The target was a DUF3788 domain-containing protein.

Target sequence: MYERMLDKTTPPSDADMLAVIGGAPASAPIAEAWTVLRRFLVETYAIVPTLDSGGKKYGWNLQHRAGSKPLCELYPENGSFTALVILGRAELTQALERLDSFGALVQGALVETPRFHDGCWMYIRVSDPATCQQDVQDLQQLILLKKKPPRKKAQP

Starting minibinder: QEFENLSDDEKYSRTKKEVEQSYDVADMAAEIGLDPQAVAQAYSQMTPEEQRAFRYMIEGMREAAAQ

Co-folded model of the target and the binder:
């Protein structure tokens, strides 16, 4: 079990979440990957995430929605982070059609994740400093399958 | 059924809890030598009553193995 942020009396700041992910030198690239993914969500979709306590086991997380549509939830962990990405039937079909374009982590999630109520609920843990850049690129591609980027302002 | 009358947000919340439980059950299954992927798959197809019974059974097996 990854060490999540479980104290619901202490809502974390953005800095607190980064410190947990990148608290050791070996995990600094993973904190950078988290930052890249957070920036992508803000710059592409103008999302202000909702901070959620995550109950007893899953801990503090950032819920990202485009209108009523969930795009992802991000869970900071000691030395890693987990992204929850949900694909409906059509989105999963599209992802599976280009399965070989993803790295091993996301390929495994797409193939192995069971379905609940027509959704494929993938908890994808980004924990390997050697692959985390690819993992974030793959996560961005999954999110793009879920929602086309909106029209940009003159200065996004 | 009451689930179908829930708002989209309530359906999301309930389904998320069910999914989280399936991963918890799979972790316990791995501790006792069962295939965690197969267990998560089977759990996802169970009714809520079957899921509760399965969680009870798996927890009991884990406790017996720890003794």
């Amino acid at each position: 079990m990854y060490e999540r942020m479980l104290d619901k009396t202490t809502p974390p700041s953005d800095a607190d979440m980064l410190a947990v992910i990148g608290g050791a030198p070996a995990s600094a690239p993973i904190a950078e990957a988290w930052t890249v993914l957070r920036r992508f969500l803000v710059e592409t979709y103008a999302i202000v995430p909702t901070l959620d306590s995550g109950g007893k086991k899953y801990g503090w997380n950032l819920q990202h929605r485009a209108g009523s549509k969930p795009l992802c939830e991000l869970y900071p962990e000691n030395g890693s982070f987990t992204a929850l990405v949900i694909l409906g039937r059509a989105e999963l079909t599209q992802a599976l059609e280009r399965l070989d374009s993803f790295g091993a982590l996301v390929q495994g999630a797409l193939v192995e994740t069971p379905r609940f109520h027509d959704g494929c609920w993938m908890y994808i843990r980004v924990s390997d400093p050697a692959t985390c850049q690819q993992d974030v690129q793959d996560l961005q591609q999954l999110i793009l399958l879920k929602k086309k980027p909106p029209r940009k302002k003159a200065q996004p | 059924q009451e689930f179908e009358n829930l708002s989209d947000d309530e359906k999301y919340s309930r389904t998320k809890k069910e999914v989280e439980q399936s991963y918890d059950v799979a972790d316990m299954a791995a501790e006792i030598g069962l295939d965690p992927q197969a267990v998560a798959q089977a759990y996802s197809q169970m009714t809520p009553e079957e899921q509760r019974a399965f969680r009870y059974m798996i927890e009991g097996m884990r406790e017996a193995a720890a003794q």

Every structure and binding outcome here was predicted by computer, and none was measured.

The first round changed binder Asp24 to Gln, in helix 1. With this edit, predicted binding came out about equal to the start. Neither version could be placed reliably on the target, so there were no contacts to compare, and the start remained the working design.

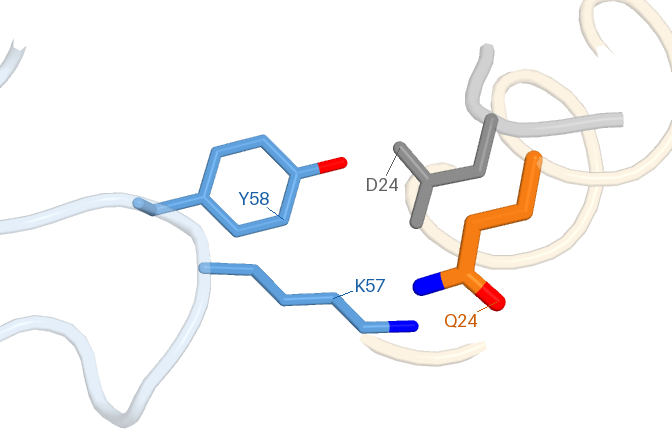
Asp24 to Gln, with the old side chain gray, the new one orange, and target Lys57 and Tyr58 blue. In every panel, a dashed line is a polar contact in that particular model; the text counts only contacts that most of the models share.

Round two changed Asp24 to Pro. After this edit, the binder was expected to bind more loosely. Its placement was still uncertain, though proline's tendency to disrupt helices offered a plausible reason. Asp24 stayed.

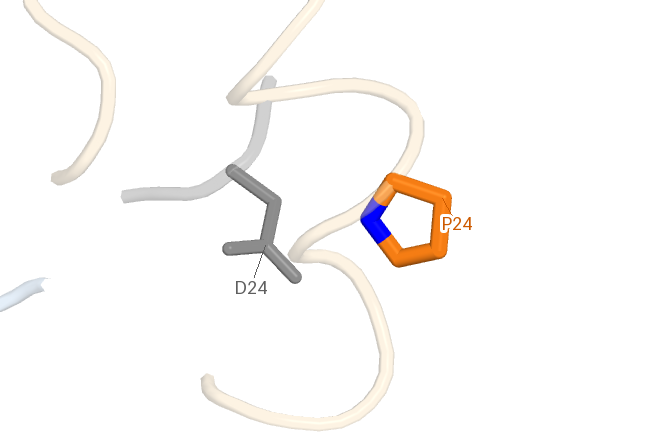
Asp24 to Pro, with the old binder laid onto the new pose.

Round three changed Val19 to Ile, also in helix 1. The prediction suggested poorer binding. Without a trustworthy pose for either version, contacts could not explain the cost of one extra carbon, and Val19 stayed.

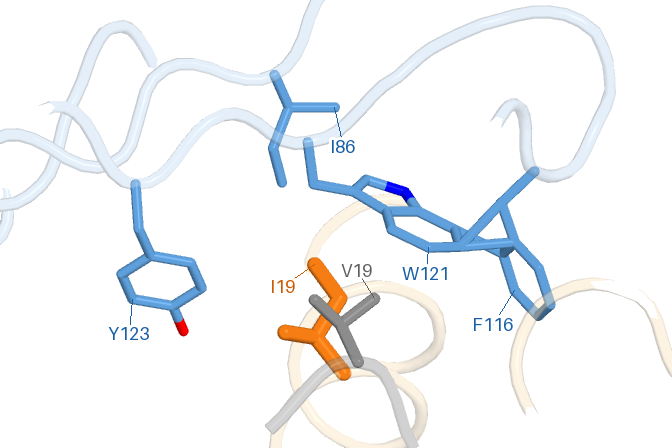
Val19 to Ile, with target Ile86, Phe116, Trp121 and Tyr123.

Round four changed Tyr23 to Leu, one turn along. Bearing leucine, the binder was predicted to bind far more strongly. It now took up a well-defined pose, with Leu23 against target Tyr123. Perhaps a compact hydrophobic side chain fitted beside that ring where a bulky aromatic could not. This became the working design.

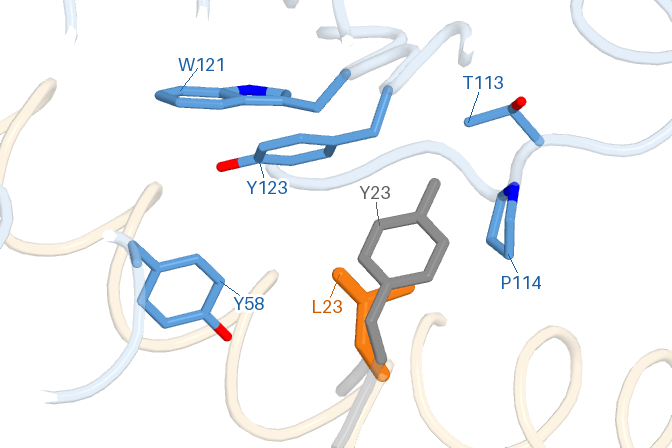
Tyr23 to Leu, with target Tyr58, Pro114, Trp121 and Tyr123.

Round five combined Glu20 to Gln in helix 1 with Ala40 to Lys in helix 2. With both, modelled binding came out stronger. Gln20 kept glutamate's contact with target Tyr58 and added a hydrogen bond to target Tyr123. The longer Lys40 rested on target Pro114, which alanine had only grazed.

Elsewhere, binder Thr15 met target Phe116, binder Ser44 met target Pro114, and binder Gln41 hydrogen-bonded to the backbone of target Glu112, while binder Lys16 lost its hydrogen bond to target Tyr75. Neither edit could claim the gain alone, and both were carried forward.

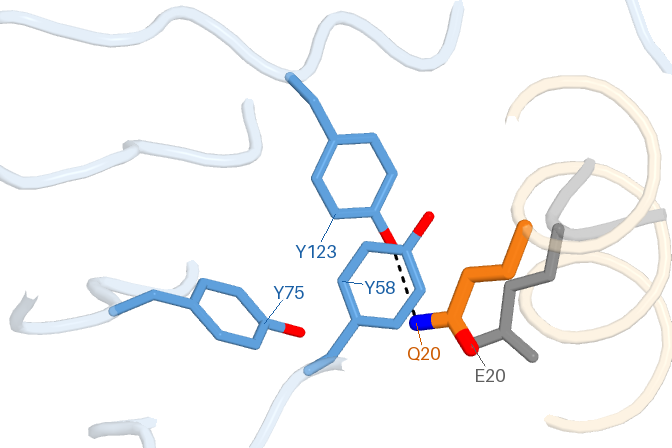
Glu20 to Gln, with target Tyr58, Tyr75 and Tyr123.

Round six changed Lys16 to His, in helix 1. Afterwards, the binder was expected to bind far more loosely. Lysine had formed a salt bridge with target Glu73 and lain against target Trp121, whereas the variant had no dependable pose. Histidine, shorter and mostly neutral, probably could not supply that reach and charge. Lys16 stayed.

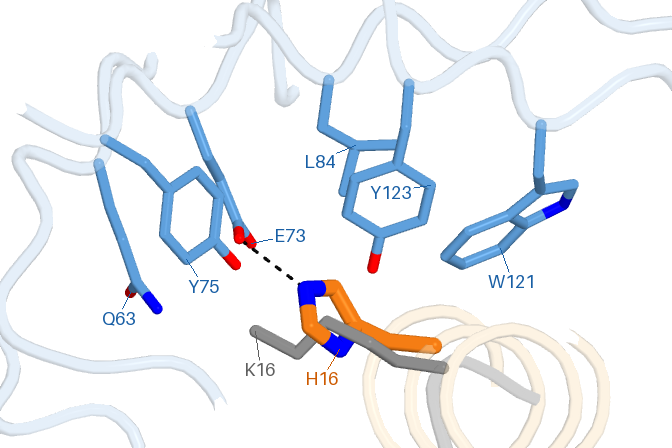
Lys16 to His, with target Glu73, Tyr75 and Trp121 among the residues drawn.

Round seven paired Tyr12 to Thr with Val19 to Gly, both in helix 1. The calculation suggested much poorer binding. Tyr12 had covered target Pro70, Ile86 and Trp121 and hydrogen-bonded to target Glu73. Val19 had nestled among target Phe116, Trp121 and Tyr123. With both shortened, the binder's placement became uncertain, plausibly because so much nonpolar surface was gone. The blame could not be divided, and neither edit was kept.

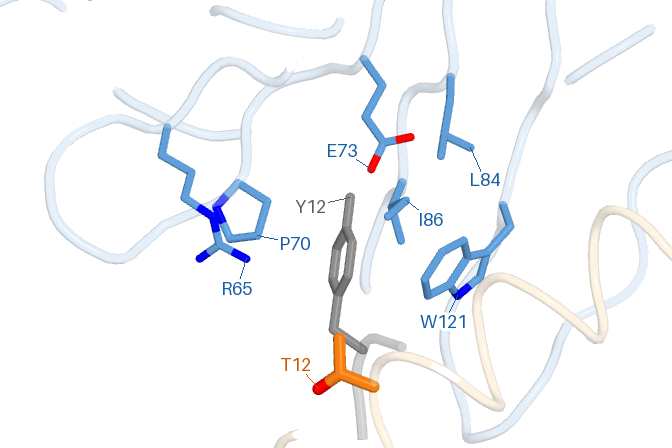
Tyr12 to Thr, laid onto the earlier design's pose, with target Pro70, Glu73, Ile86 and Trp121.

Round eight changed Ser13 to Asp, in helix 1. Bearing aspartate, the binder had roughly unchanged predicted affinity. Neither side chain touched the target consistently, which may be why the added charge mattered little. The working design kept serine.

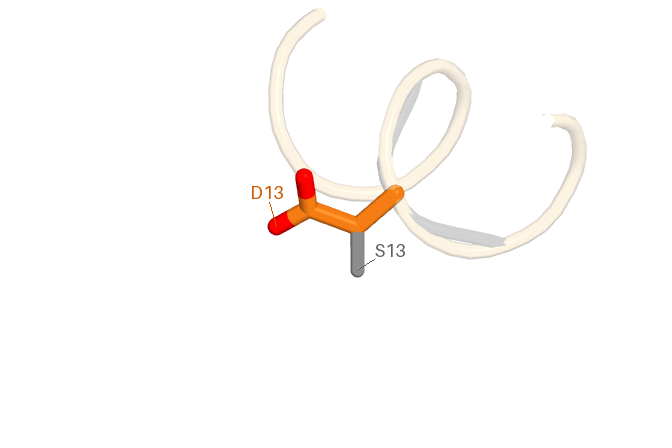
Ser13 to Asp, with no target residue near enough to draw.

Round nine combined Gln20 to Asp with Gln41 to Glu, one edit in each of helices 1 and 2. With these, computed binding came out far weaker. Asp20 still touched target Tyr58 but lacked the hydrogen bond to target Tyr123, a ring that binder Val19 also stopped contacting. Glu41 only brushed target Glu112, losing the backbone hydrogen bond. Binder Lys16 regained its bond to target Tyr75.

Both edits replaced an amide with a carboxylate that cannot donate hydrogen bonds, and Glu41 may also have been repelled by target Glu112. Either could have caused the drop, and both were discarded.

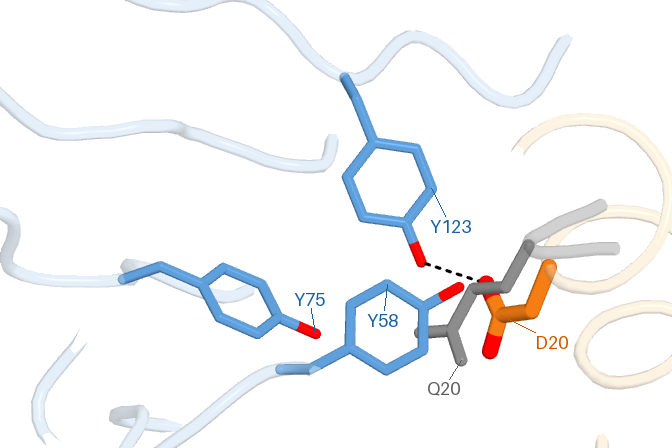
Gln20 to Asp, with target Tyr58, Tyr75 and Tyr123.

Round ten changed Tyr12 to Arg. After this edit, the binder was predicted to hold on much more loosely. Arginine still lay against target Pro70 and Trp121, but lost the contact with target Ile86 and the hydrogen bond to target Glu73. It also brought positive charge close to target Arg65. Repulsion and poorer packing probably both contributed, and Tyr12 stayed.

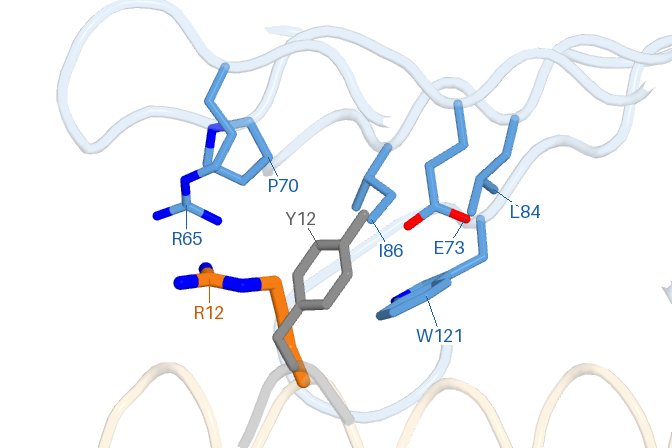
Tyr12 to Arg, with target Arg65, Pro70, Glu73, Ile86 and Trp121.

Round eleven paired Glu18 to Met with Leu23 to Phe, in helix 1. The prediction pointed to far poorer binding. Glu18 had leaned on target Phe116 and hydrogen-bonded to target His117, while methionine scarcely reached the former and lost the bond. Phe23 retained leucine's contact with target Tyr123. Binder Thr15 left target Phe116, and binder Gln41 lost its bond to target Glu112. The missing polar group, the added bulk or both may have been responsible. Neither edit was kept.

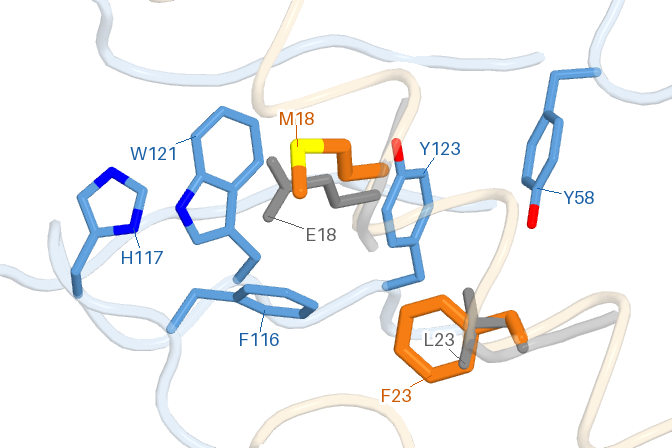
Leu23 to Phe and Glu18 to Met, with target Phe116, His117 and Tyr123 among those drawn.

Round twelve changed Gln20 to His. Carrying histidine, the binder was modelled to bind about as strongly as before. His20 preserved the contact with target Tyr58 and the hydrogen bond to target Tyr123, suggesting that either polar side chain could do this job. It also packed against that second tyrosine, and binder Lys16 bonded to target Tyr75, yet these additions brought no clear benefit. Gln20 stayed.

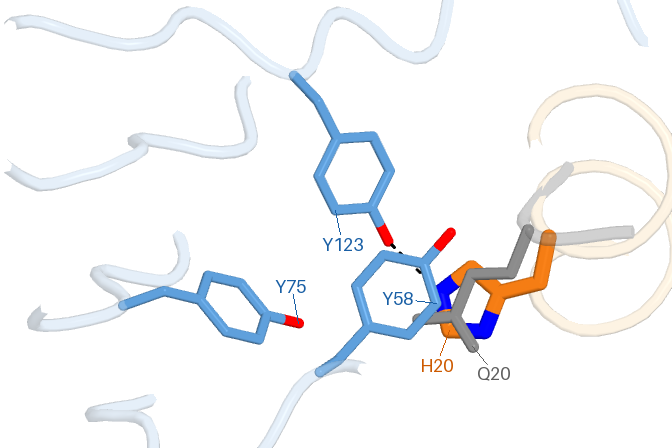
Gln20 to His, with target Tyr58, Tyr75 and Tyr123.

Round thirteen changed Leu34 to Ile, in a binder loop. With isoleucine, predicted binding came out stronger. Neither residue made lasting contact with the target, so any effect was presumably indirect. Binder Tyr43 gained contact with target Phe116 as binder Thr15 lost it, hinting that the helices had settled differently, though the contacts did not establish a cause. Ile34 joined the working design.

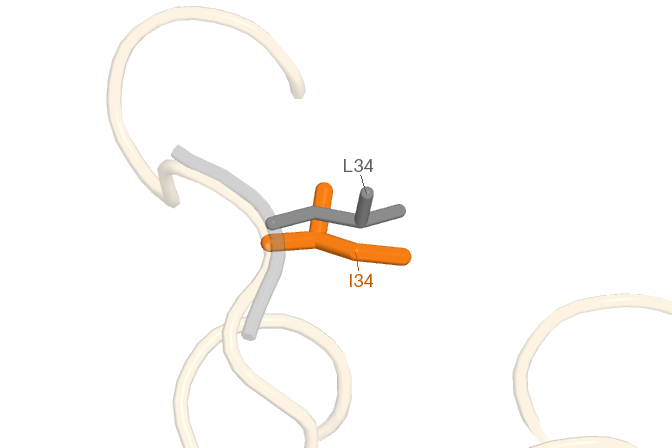
Leu34 to Ile, with no target residue near enough to draw.

Round fourteen changed Ser44 to Leu, in helix 2. After this edit, looser binding was expected. Both side chains touched target Pro114 and Phe116. However, binder Ser22 and Tyr43 came off that phenylalanine as binder Thr15 returned to it, and binder Glu18 lost its hydrogen bond to target His117. Leucine may have crowded a patch shared by both helices. Ser44 stayed.

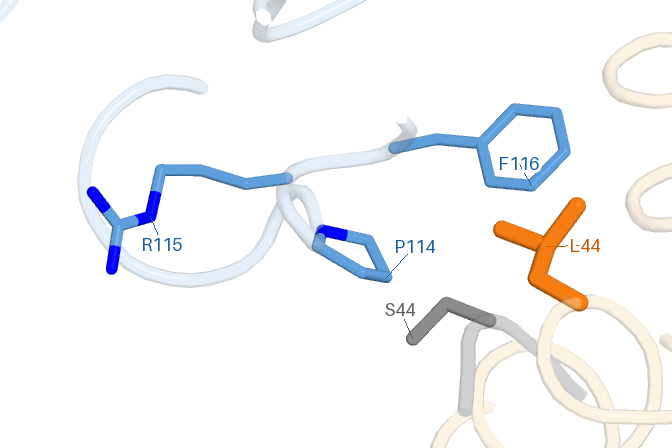
Ser44 to Leu, with target Pro114, Arg115 and Phe116.

Round fifteen changed Lys16 to Tyr. The calculation suggested far poorer binding. Where lysine had engaged target Glu73 and Trp121, tyrosine left the binder without a reliable placement. As with histidine, a ring seemed no substitute for a flexible, positively charged side chain, and Lys16 stayed.

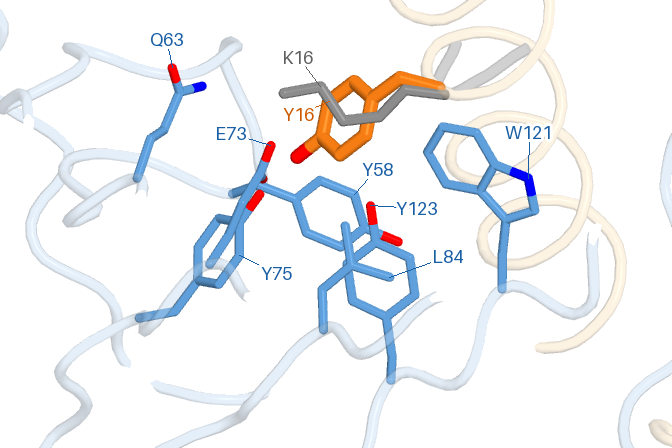
Lys16 to Tyr, laid onto the earlier design's pose, with target Glu73, Tyr75, Trp121 and their neighbours.

Round sixteen paired Tyr12 to Phe with Leu23 to Phe. Bearing both, the binder was predicted to bind much less strongly. Phe12 kept the packing on target Pro70, Ile86 and Trp121 but had no hydroxyl to offer target Glu73. Phe23 still touched target Tyr123. Binder Val19, Gln37 and Lys40 lost their packing against target Tyr123, Glu112 and Pro114, respectively, and a new salt bridge from binder Asp27 to target Lys57 did not compensate. Phe23 had now appeared in two large losses, but never alone, so its role remained uncertain. Both edits were dropped.

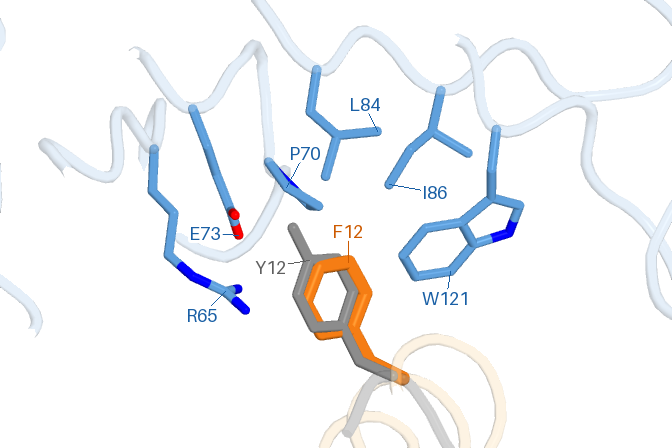
Tyr12 to Phe, with target Pro70, Glu73, Ile86 and Trp121.

The best design overall was therefore the one from round thirteen, carrying Glu20 to Gln, Tyr23 to Leu, Leu34 to Ile and Ala40 to Lys. It had a confidently modelled interface and far stronger predicted binding than the start.

Final sequence: QEFENLSDDEKYSRTKKEVQQSLDVADMAAEIGIDPQAVKQAYSQMTPEEQRAFRYMIEGMREAAAQ

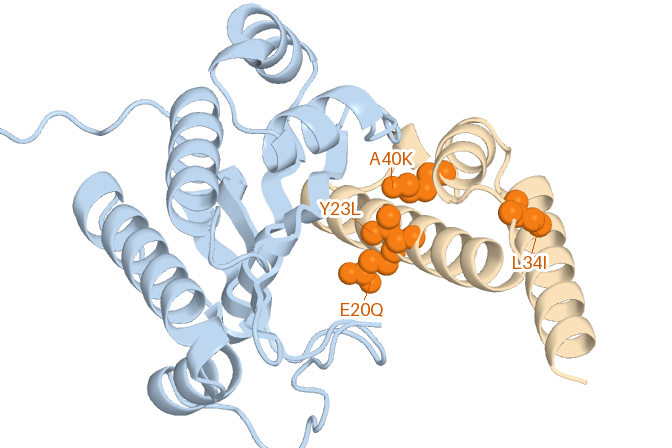
The whole final complex, with the target pale blue, the binder pale orange, and side chains that differ from the start as orange spheres.

So what did this target want from a binder? Along helix 1, the predictions favored Tyr12 and Lys16, each combining packing on target Trp121 with a polar link to target Glu73. They favored compact hydrophobic residues, Val19 and Leu23, against the target's aromatic rings, Glu18 bonding to target His117, and glutamine or histidine at position 20 bonding to target Tyr123. Salt bridges from binder Asp9 to target Arg65 and binder Asp24 to target Lys57 flanked this core. On helix 2, the favored design offered the amides of Gln37 and Gln41 to the backbone of target Glu112, while Lys40, Tyr43 and a small Ser44 covered target Pro114 and Phe116. In the loop, Ile34 was preferred over leucine.

The predictions went against rings at binder position 16, positive charge at 12, extra bulk at 19 or 44, tyrosine at 23 and proline at 24. On the less certain evidence of paired edits, they also discouraged acids at 20 and 41, threonine or phenylalanine at 12, methionine at 18, glycine at 19 and phenylalanine at 23.